# Nanobody design against acyl-CoA synthetase (AMP-forming)/AMP-acid ligase II

Target, from Actinomycetota: MTDFLERAAAVYPRRVGAVDEPVQPAGSQGELTYADIADLARRQAAILDELDIAAGERVAIVSHNSTRLLTSFYGVSGWDRVLVPINFRLRPDEISFIVEHSGARLACNLFRHQ

Starting nanobody, numbered sequentially like the target: QVQLVESGGGLVQAGGSLRLSCAASGSISSDFNFGWYRQAPGKQRELVAVINPDGIQAYADSVEGRSTISSDNAKNTVYLQLSSLKPEDTAVYYCNAFRLDFFRGRLEPPYWGQGTQVTVSS

Structure prediction before any mutation:
Amino acid sequence: MTDFLERAAAVYPRRVGAVDEPVQPAGSQGELTYADIADLARRQAAILDELDIAAGERVAIVSHNSTRLLTSFYGVSGWDRVLVPINFRLRPDEISFIVEHSGARLACNLFRHQ
Amino acid sequence: QVQLVESGGGLVQAGGSLRLSCAASGSISSDFNFGWYRQAPGKQRELVAVINPDGIQAYADSVEGRSTISSDNAKNTVYLQLSSLKPEDTAVYYCNAFRLDFFRGRLEPPYWGQGTQVTVSS
């Protein structure tokens, strides 16, 4: 999976690889090239490194946006961590249950800033 | 820029309790996650607890049941309540603030406080 994104970014860096949802409170990222997605995934992984999240550990991410989840899939799974994707529409007690049952080390929002 | 200042550390007897505070200032926004970490002398820094903007908490196995992370959004302050303290809990405790949202310009390195010393005597 990381190999696919790295190869797509190397060969087709300027091709659109994802289109963000245009109607959002924080604003759309618009079109994301493969280079954009690869860069964002790498930056996210570097943050997880600084947060001392080791390979094999689980990261729970709450997001309503599929592009953000896609990039987080690469950012988390691409460096051997395990993504626990969580539906943003769940109640806080439901989210807490998933976090506890998954053994996630982090529970993070990909919350859009208003 | 975000500044974080920890307080509430000190010397405590085994079995005791402490409440650590992390006051956040500067460019704080509602999408920051906050964590508490600790580092004992000669050991690697380890995650203790994390809280997201919606109040969802996650804990390290070593402190589950003996710590509680919470936040007061009105004061931009995050707390770590430690109970049933043991000598192995002796460490410098650090607060951090971080985002994983990849909206342009939002993927920046975590912000760290300077730490507060907790010492548990037997």

Every structure and outcome here came from computer prediction, with nothing measured in a laboratory.

## Candidate 1

The nanobody substitutions were asparagine 52 to glutamine in CDR2, and leucine 100 to asparagine and aspartate 101 to proline in CDR3. On the target, Asn52 had hydrogen-bonded to Asn109, Leu100 had nestled against Gln44, Ile47, Leu48 and Cys108, and Asp101 had formed a salt bridge with Arg68.

The candidate ranked level with the starting sequence, which stayed the parent. In a shifted pose, Gln52 and Asn100 hydrogen-bonded to target backbone and binder Phe102 reached target Leu48, perhaps offsetting the losses.

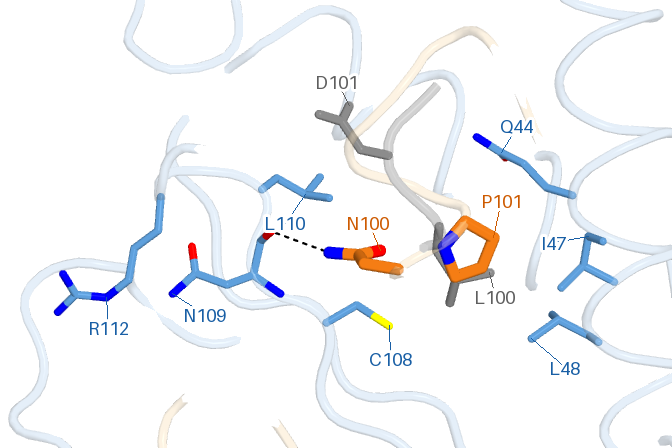
Leucine 100 to asparagine and aspartate 101 to proline near target Gln44, Ile47 and Cys108, with old side chains gray, new ones orange and target residues blue. In every panel, a dashed line is a polar contact in that particular model; only those that persist from model to model count as bonds in the text.

## Candidate 2

Three CDR3 residues changed: aspartate 101 to glycine, phenylalanine 102 to glycine and proline 110 to aspartate. Asp101 had paired with target Arg68, Phe102 had touched Gln29 and Leu40, and Pro110 had rested on Ile47, Glu50 and Leu51.

It ranked far worse, and no reliable pose emerged. The glycines probably sacrificed packing and loosened the loop, while Asp110 risked repulsion from target Glu50.

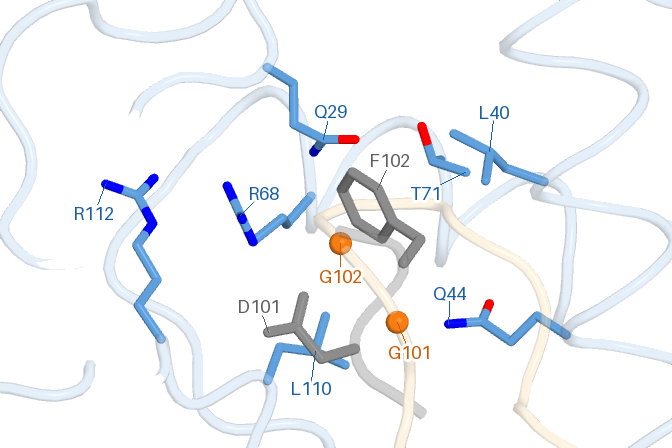
Phenylalanine 102 and aspartate 101 to glycine, overlaid on the parent pose near target Gln29, Leu40 and Arg68.

## Candidate 3

This candidate changed asparagine 33 to aspartate in CDR1 and phenylalanine 103 to leucine in CDR3. The old residues had met the target at Cys108 and at Gly27 and Gln29, respectively.

Binding was predicted to be weaker. Asp33 only grazed target Ala107, while Leu103 contacted Gln29 and Arg68. Either the added charge or the missing ring could have been responsible.

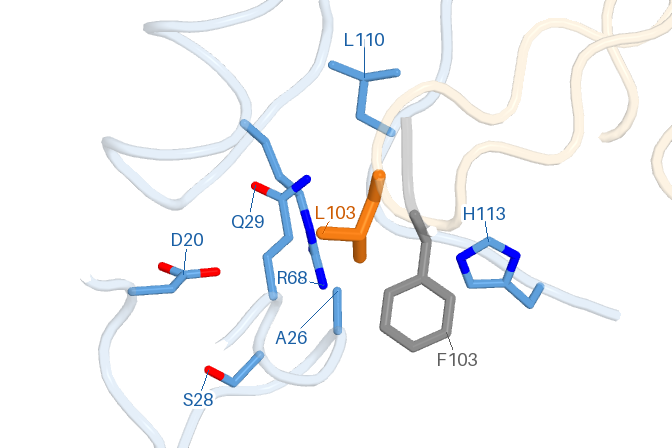
Phenylalanine 103 to leucine near target Gln29 and Arg68.

## Candidate 4

The substitutions were aspartate 54 to glutamate in CDR2 and arginine 106 to glutamine in CDR3. Asp54 had hydrogen-bonded to target Asn109, whereas Arg106 had no stable partner.

The candidate ranked better and became the parent sequence. Glu54 lay against target Asn109 and Arg112, and Gln106 brushed Ile47. A longer acid and one less positive charge may both have suited this arginine-bearing surface. CDR3 also sat differently, with Phe102 in the largely hydrophobic pocket that Leu100 had occupied.

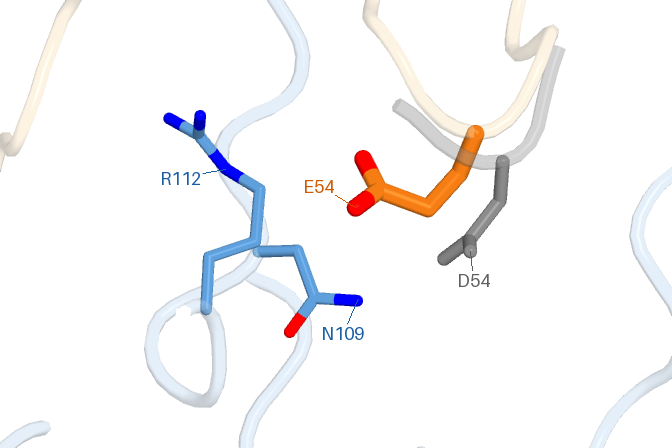
Aspartate 54 to glutamate beside target Asn109 and Arg112.

## Candidate 5

Aspartate 31 to phenylalanine in CDR1 accompanied aspartate 101 to asparagine and phenylalanine 102 to glutamine. Both aspartates had skimmed target Arg112, while Phe102 had filled the pocket formed by Gln44, Ile47, Leu48, Ile61, Val76 and Cys108.

The ranking was far worse, with no dependable pose. A polar amide was probably a poor replacement for the buried ring, and losing acids near target Arg112 may have compounded this.

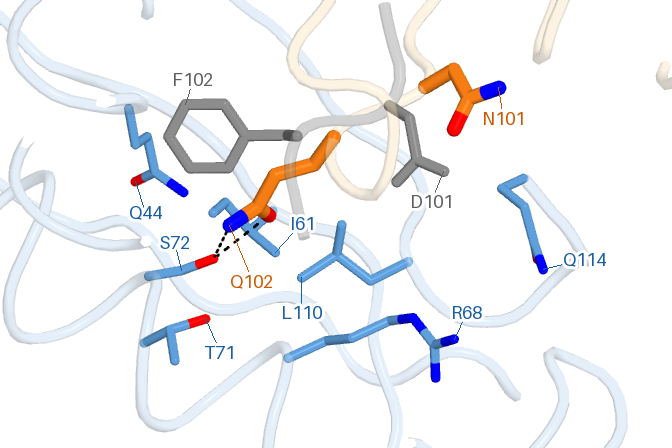
Phenylalanine 102 to glutamine and aspartate 101 to asparagine near target Gln44, Ile61 and Arg68.

## Candidate 6

Here the substitutions were phenylalanine 102 to threonine and proline 110 to histidine. Phe102 had occupied the pocket, and Pro110 had lightly touched target Glu50.

This pair ranked far worse and could not be placed confidently. Threonine was probably too short to fill the pocket, although removing proline could also have altered the loop.

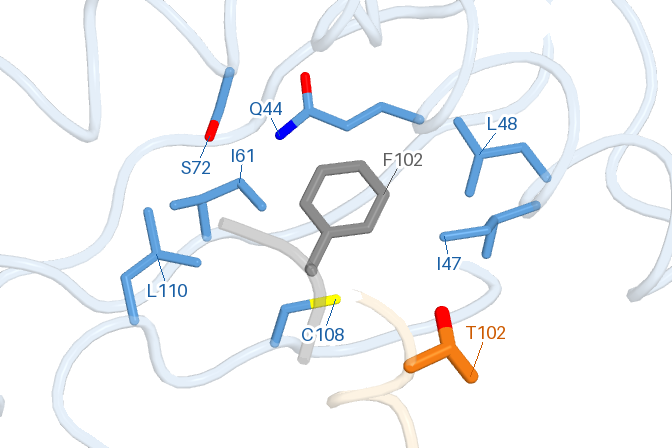
Phenylalanine 102 to threonine, overlaid on the parent pose near target Ile47, Leu48 and Ile61.

## Candidate 7

CDR3 took phenylalanine 98 to leucine, aspartate 101 to leucine and arginine 104 to aspartate. Phe98 had leaned on target Leu51 and Asp101 had grazed Arg112. Arg104 had made a backbone hydrogen bond with target Arg43 while lying near the like-charged Arg68.

The result ranked far worse, without a credible pose. Any relief of repulsion was apparently outweighed, perhaps by poorer packing on target Leu51.

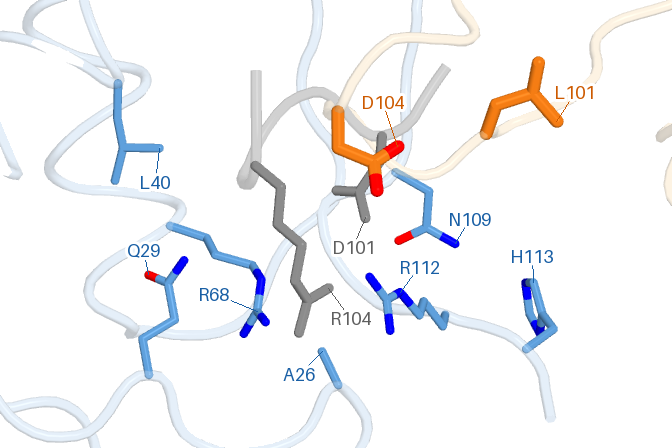
Arginine 104 to aspartate and aspartate 101 to leucine near target Arg68 and Arg112.

## Candidate 8

Glutamine 57 to threonine and alanine 58 to glutamate, both in CDR2, joined arginine 104 to histidine. Gln57 had brushed target Val99, Ala58 had sat against Arg105 and Leu106, and Arg104 had bonded to Arg43.

It ranked far worse than the parent sequence. Thr57 found no partner, Glu58 touched target Arg105 without a salt bridge, and His104 made a backbone bond with Gln29 instead. Framework Tyr37, Arg45 and Leu47 lost contacts with target Asp52 and Arg105, suggesting that the larger Glu58 may have pried that edge away.

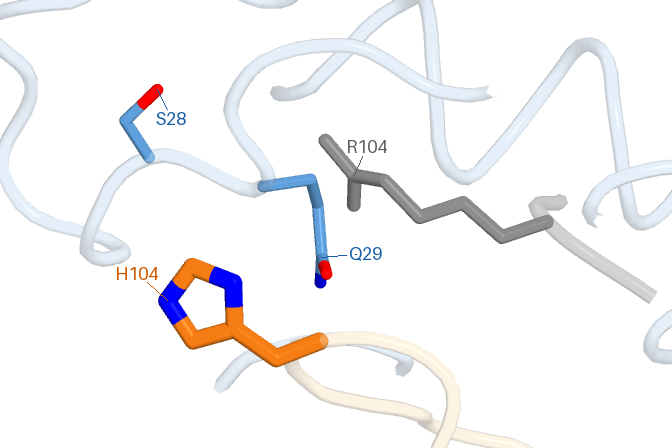
Arginine 104 to histidine near target Ser28 and Gln29, with the parent overlaid on the new pose.

## Candidate 9

The substitutions were aspartate 101 to asparagine, arginine 104 to leucine and glycine 105 to aspartate. Asp101 had skimmed target Arg112, and both Arg104 and Gly105 had made backbone hydrogen bonds with Arg43.

The candidate was predicted to bind more weakly. Asn101 grazed target Leu110 and Leu104 met Leu40, but both Arg43 bonds disappeared and Asp105 had no steady partner. Glycine may have allowed a turn that aspartate disfavored.

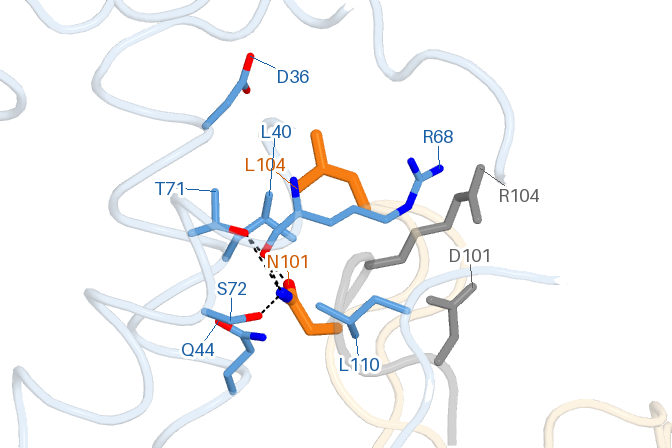
Arginine 104 to leucine and aspartate 101 to asparagine near target Leu40, Arg68 and Leu110.

## Candidate 10

Proline 53 to aspartate in CDR2 came with phenylalanine 103 to tryptophan and arginine 104 to leucine. The old residues had touched target Arg112 (lightly), Arg68 and Arg43, respectively.

The ranking was essentially unchanged, so the parent sequence stayed. Trp103 spread across target Gln29, Leu32, Leu40, Arg68, Thr71 and Leu110, and Leu104 kept the Arg43 bond. The added packing may have been cancelled by Gly105 losing its own Arg43 bond and Asp53 finding no partner.

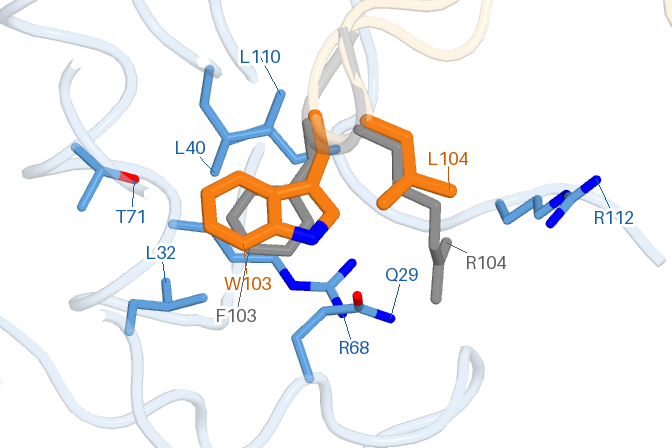
Phenylalanine 103 to tryptophan and arginine 104 to leucine near target Gln29, Leu40 and Arg68.

## Candidate 11

This candidate combined proline 53 to alanine, phenylalanine 102 to glutamate and leucine 107 to isoleucine. Pro53 had grazed target Arg112, Phe102 had held the pocket, and Leu107 had covered Ile47, Glu50 and Leu51.

It ranked worse. Ala53 brushed target Asn109, Ile107 moved toward Arg43, and Glu102 lay outside the pocket by Gln29 and Leu40, probably because burying a charge is costly.

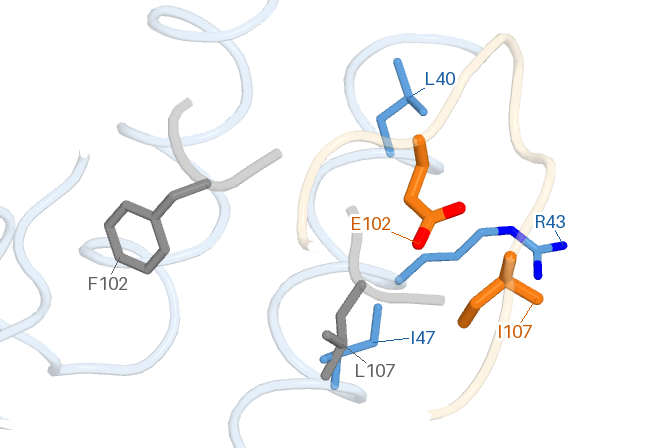
Phenylalanine 102 to glutamate and leucine 107 to isoleucine near target Leu40, Arg43 and Ile47, with the parent overlaid on the new pose.

## Candidate 12

Alanine 58 to glutamate and tyrosine 59 to methionine accompanied phenylalanine 102 to serine. The CDR2 pair had lain by target Arg105, and Phe102 in the pocket.

The ranking fell to far worse, and the pose was uncertain. Serine probably left the pocket unfilled, though Glu58 had also featured in candidate 8 and could have shared the blame.

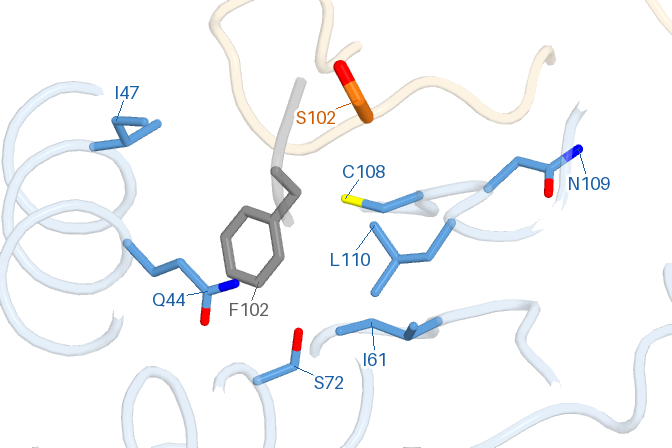
Phenylalanine 102 to serine near target Gln44, Ile47 and Ile61.

## Candidate 13

The substitutions were glutamine 57 to threonine and phenylalanine 102 to leucine. Gln57 had skimmed target Val99, while Phe102 had reached Ile61 and Val76 within the pocket.

Weaker binding was predicted. Thr57 remained peripheral, and Leu102 kept target Gln44 and Cys108 but lost Ile47, Leu48, Ile61 and Val76. The pocket appeared to need size as well as hydrophobicity.

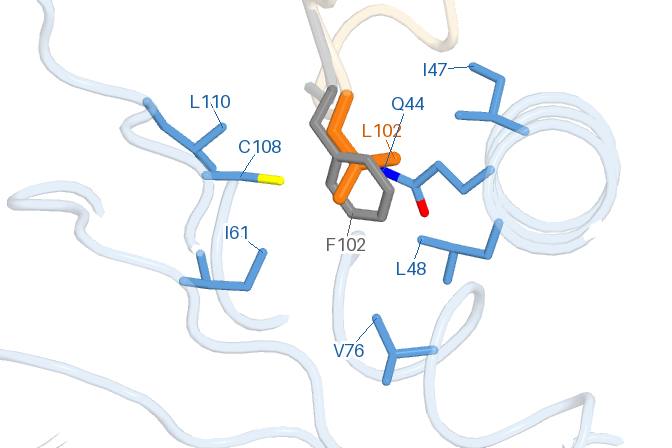
Phenylalanine 102 to leucine near target Gln44, Ile61, Val76 and Cys108.

## Candidate 14

Glutamine 57 to threonine was paired with leucine 100 to tyrosine. Gln57 had brushed target Val99, and Leu100 had touched Ile47 and made a backbone hydrogen bond with Arg112.

This combination ranked far worse. Thr57 still grazed target Val99, but Tyr100 lay on Arg68 and Leu110 in a shifted pose, and Gly105 lost its Arg43 bond. The bulky ring may have displaced CDR3.

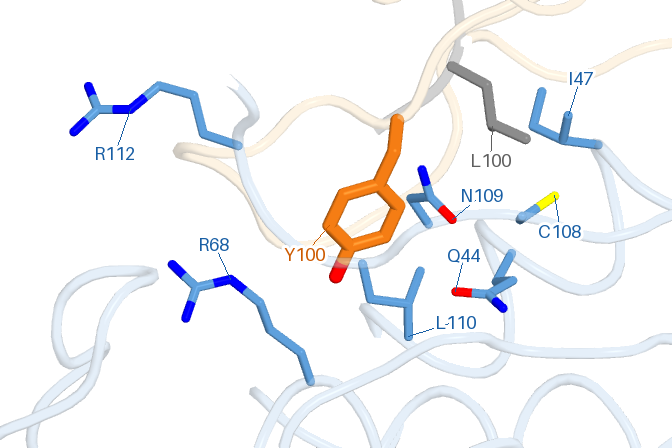
Leucine 100 to tyrosine near target Ile47, Arg68 and Leu110.

## Candidate 15

Valine 50 to threonine and glutamate 54 to valine in CDR2 came with aspartate 101 to threonine. Val50 had skimmed target Arg105 and Leu106, Glu54 had met Asn109 and Arg112, and Asp101 had grazed Arg112.

The candidate ranked worse. Thr50, Val54 and Thr101 touched target Leu106, His113 and Leu110, respectively, which probably did not make up for removing both acids from around Arg112.

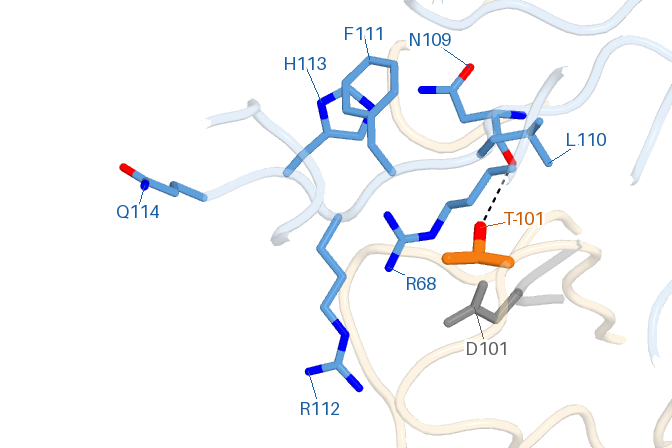
Aspartate 101 to threonine near target Leu110 and Arg112.

## Candidate 16

Isoleucine 56 to tyrosine in CDR2 joined leucine 100 to glutamate and arginine 104 to glutamine. Ile56 had covered target Pro92, Ile95, Val99 and Ala107. Leu100 had touched target Ile47 and Arg112, and Arg104 had bonded to Arg43 near Arg68.

The candidate was predicted to bind more tightly, and all three substitutions were kept. Tyr56 lay along target Ile95, Ser96, Val99 and Ala107, binder Glu100 formed a salt bridge with Arg112, and Gln104 preserved the Arg43 bond without a positive charge near Arg68. Each plausibly helped, but none was tested alone.

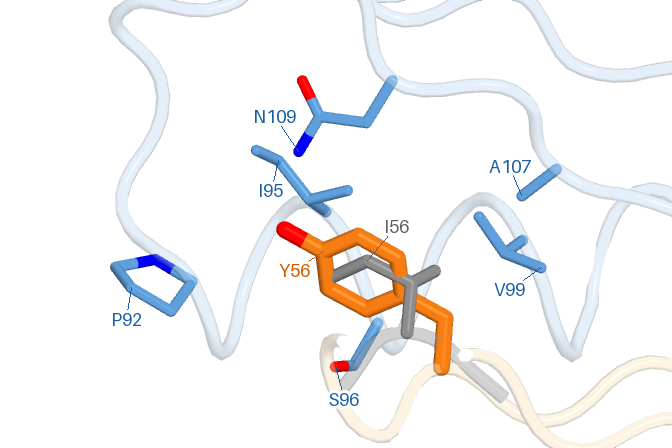
Isoleucine 56 to tyrosine near target Ile95, Ser96, Val99 and Ala107.

## What the predictions favored

Candidate 16, which also carried Glu54 and Gln106 from candidate 4, was the best overall. It ranked far better than the start, with a confidently predicted interface.

Final sequence: QVQLVESGGGLVQAGGSLRLSCAASGSISSDFNFGWYRQAPGKQRELVAVINPEGYQAYADSVEGRSTISSDNAKNTVYLQLSSLKPEDTAVYYCNAFREDFFQGQLEPPYWGQGTQVTVSS

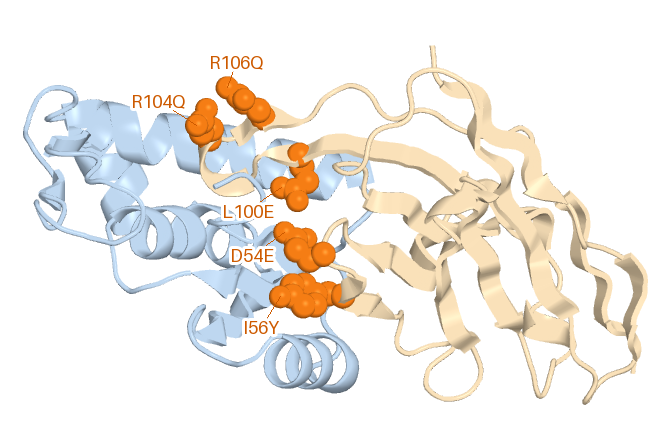
The final complex, with the target pale blue, the nanobody pale orange and side chains that differ from the start as orange spheres.

The predictions favored a large aromatic anchor at binder position 102, filling the target pocket around Ile47, Leu48, Ile61, Val76 and Cys108. Binder Phe103 packed alongside on target Arg68 and Leu110, Tyr56 covered the helix bearing Ile95 and Val99, and Phe98 and Leu107 enclosed Leu51.

Around that core, they favored acids at binder positions 54 and 100 to pair with target Arg112, and neutral glutamines at 104 and 106. The framework mattered to the pose too, with Tyr37 and Arg45 holding target Asp52, and Asp61 pairing with Arg58 and Arg105.

Because substitutions always came in groups, the cautions are inferences. The predictions argued against smaller, polar or charged residues at binder position 102, tyrosine at 100, glutamate at 58, aspartate in place of Gly105, and stripping the acids that faced target Arg112.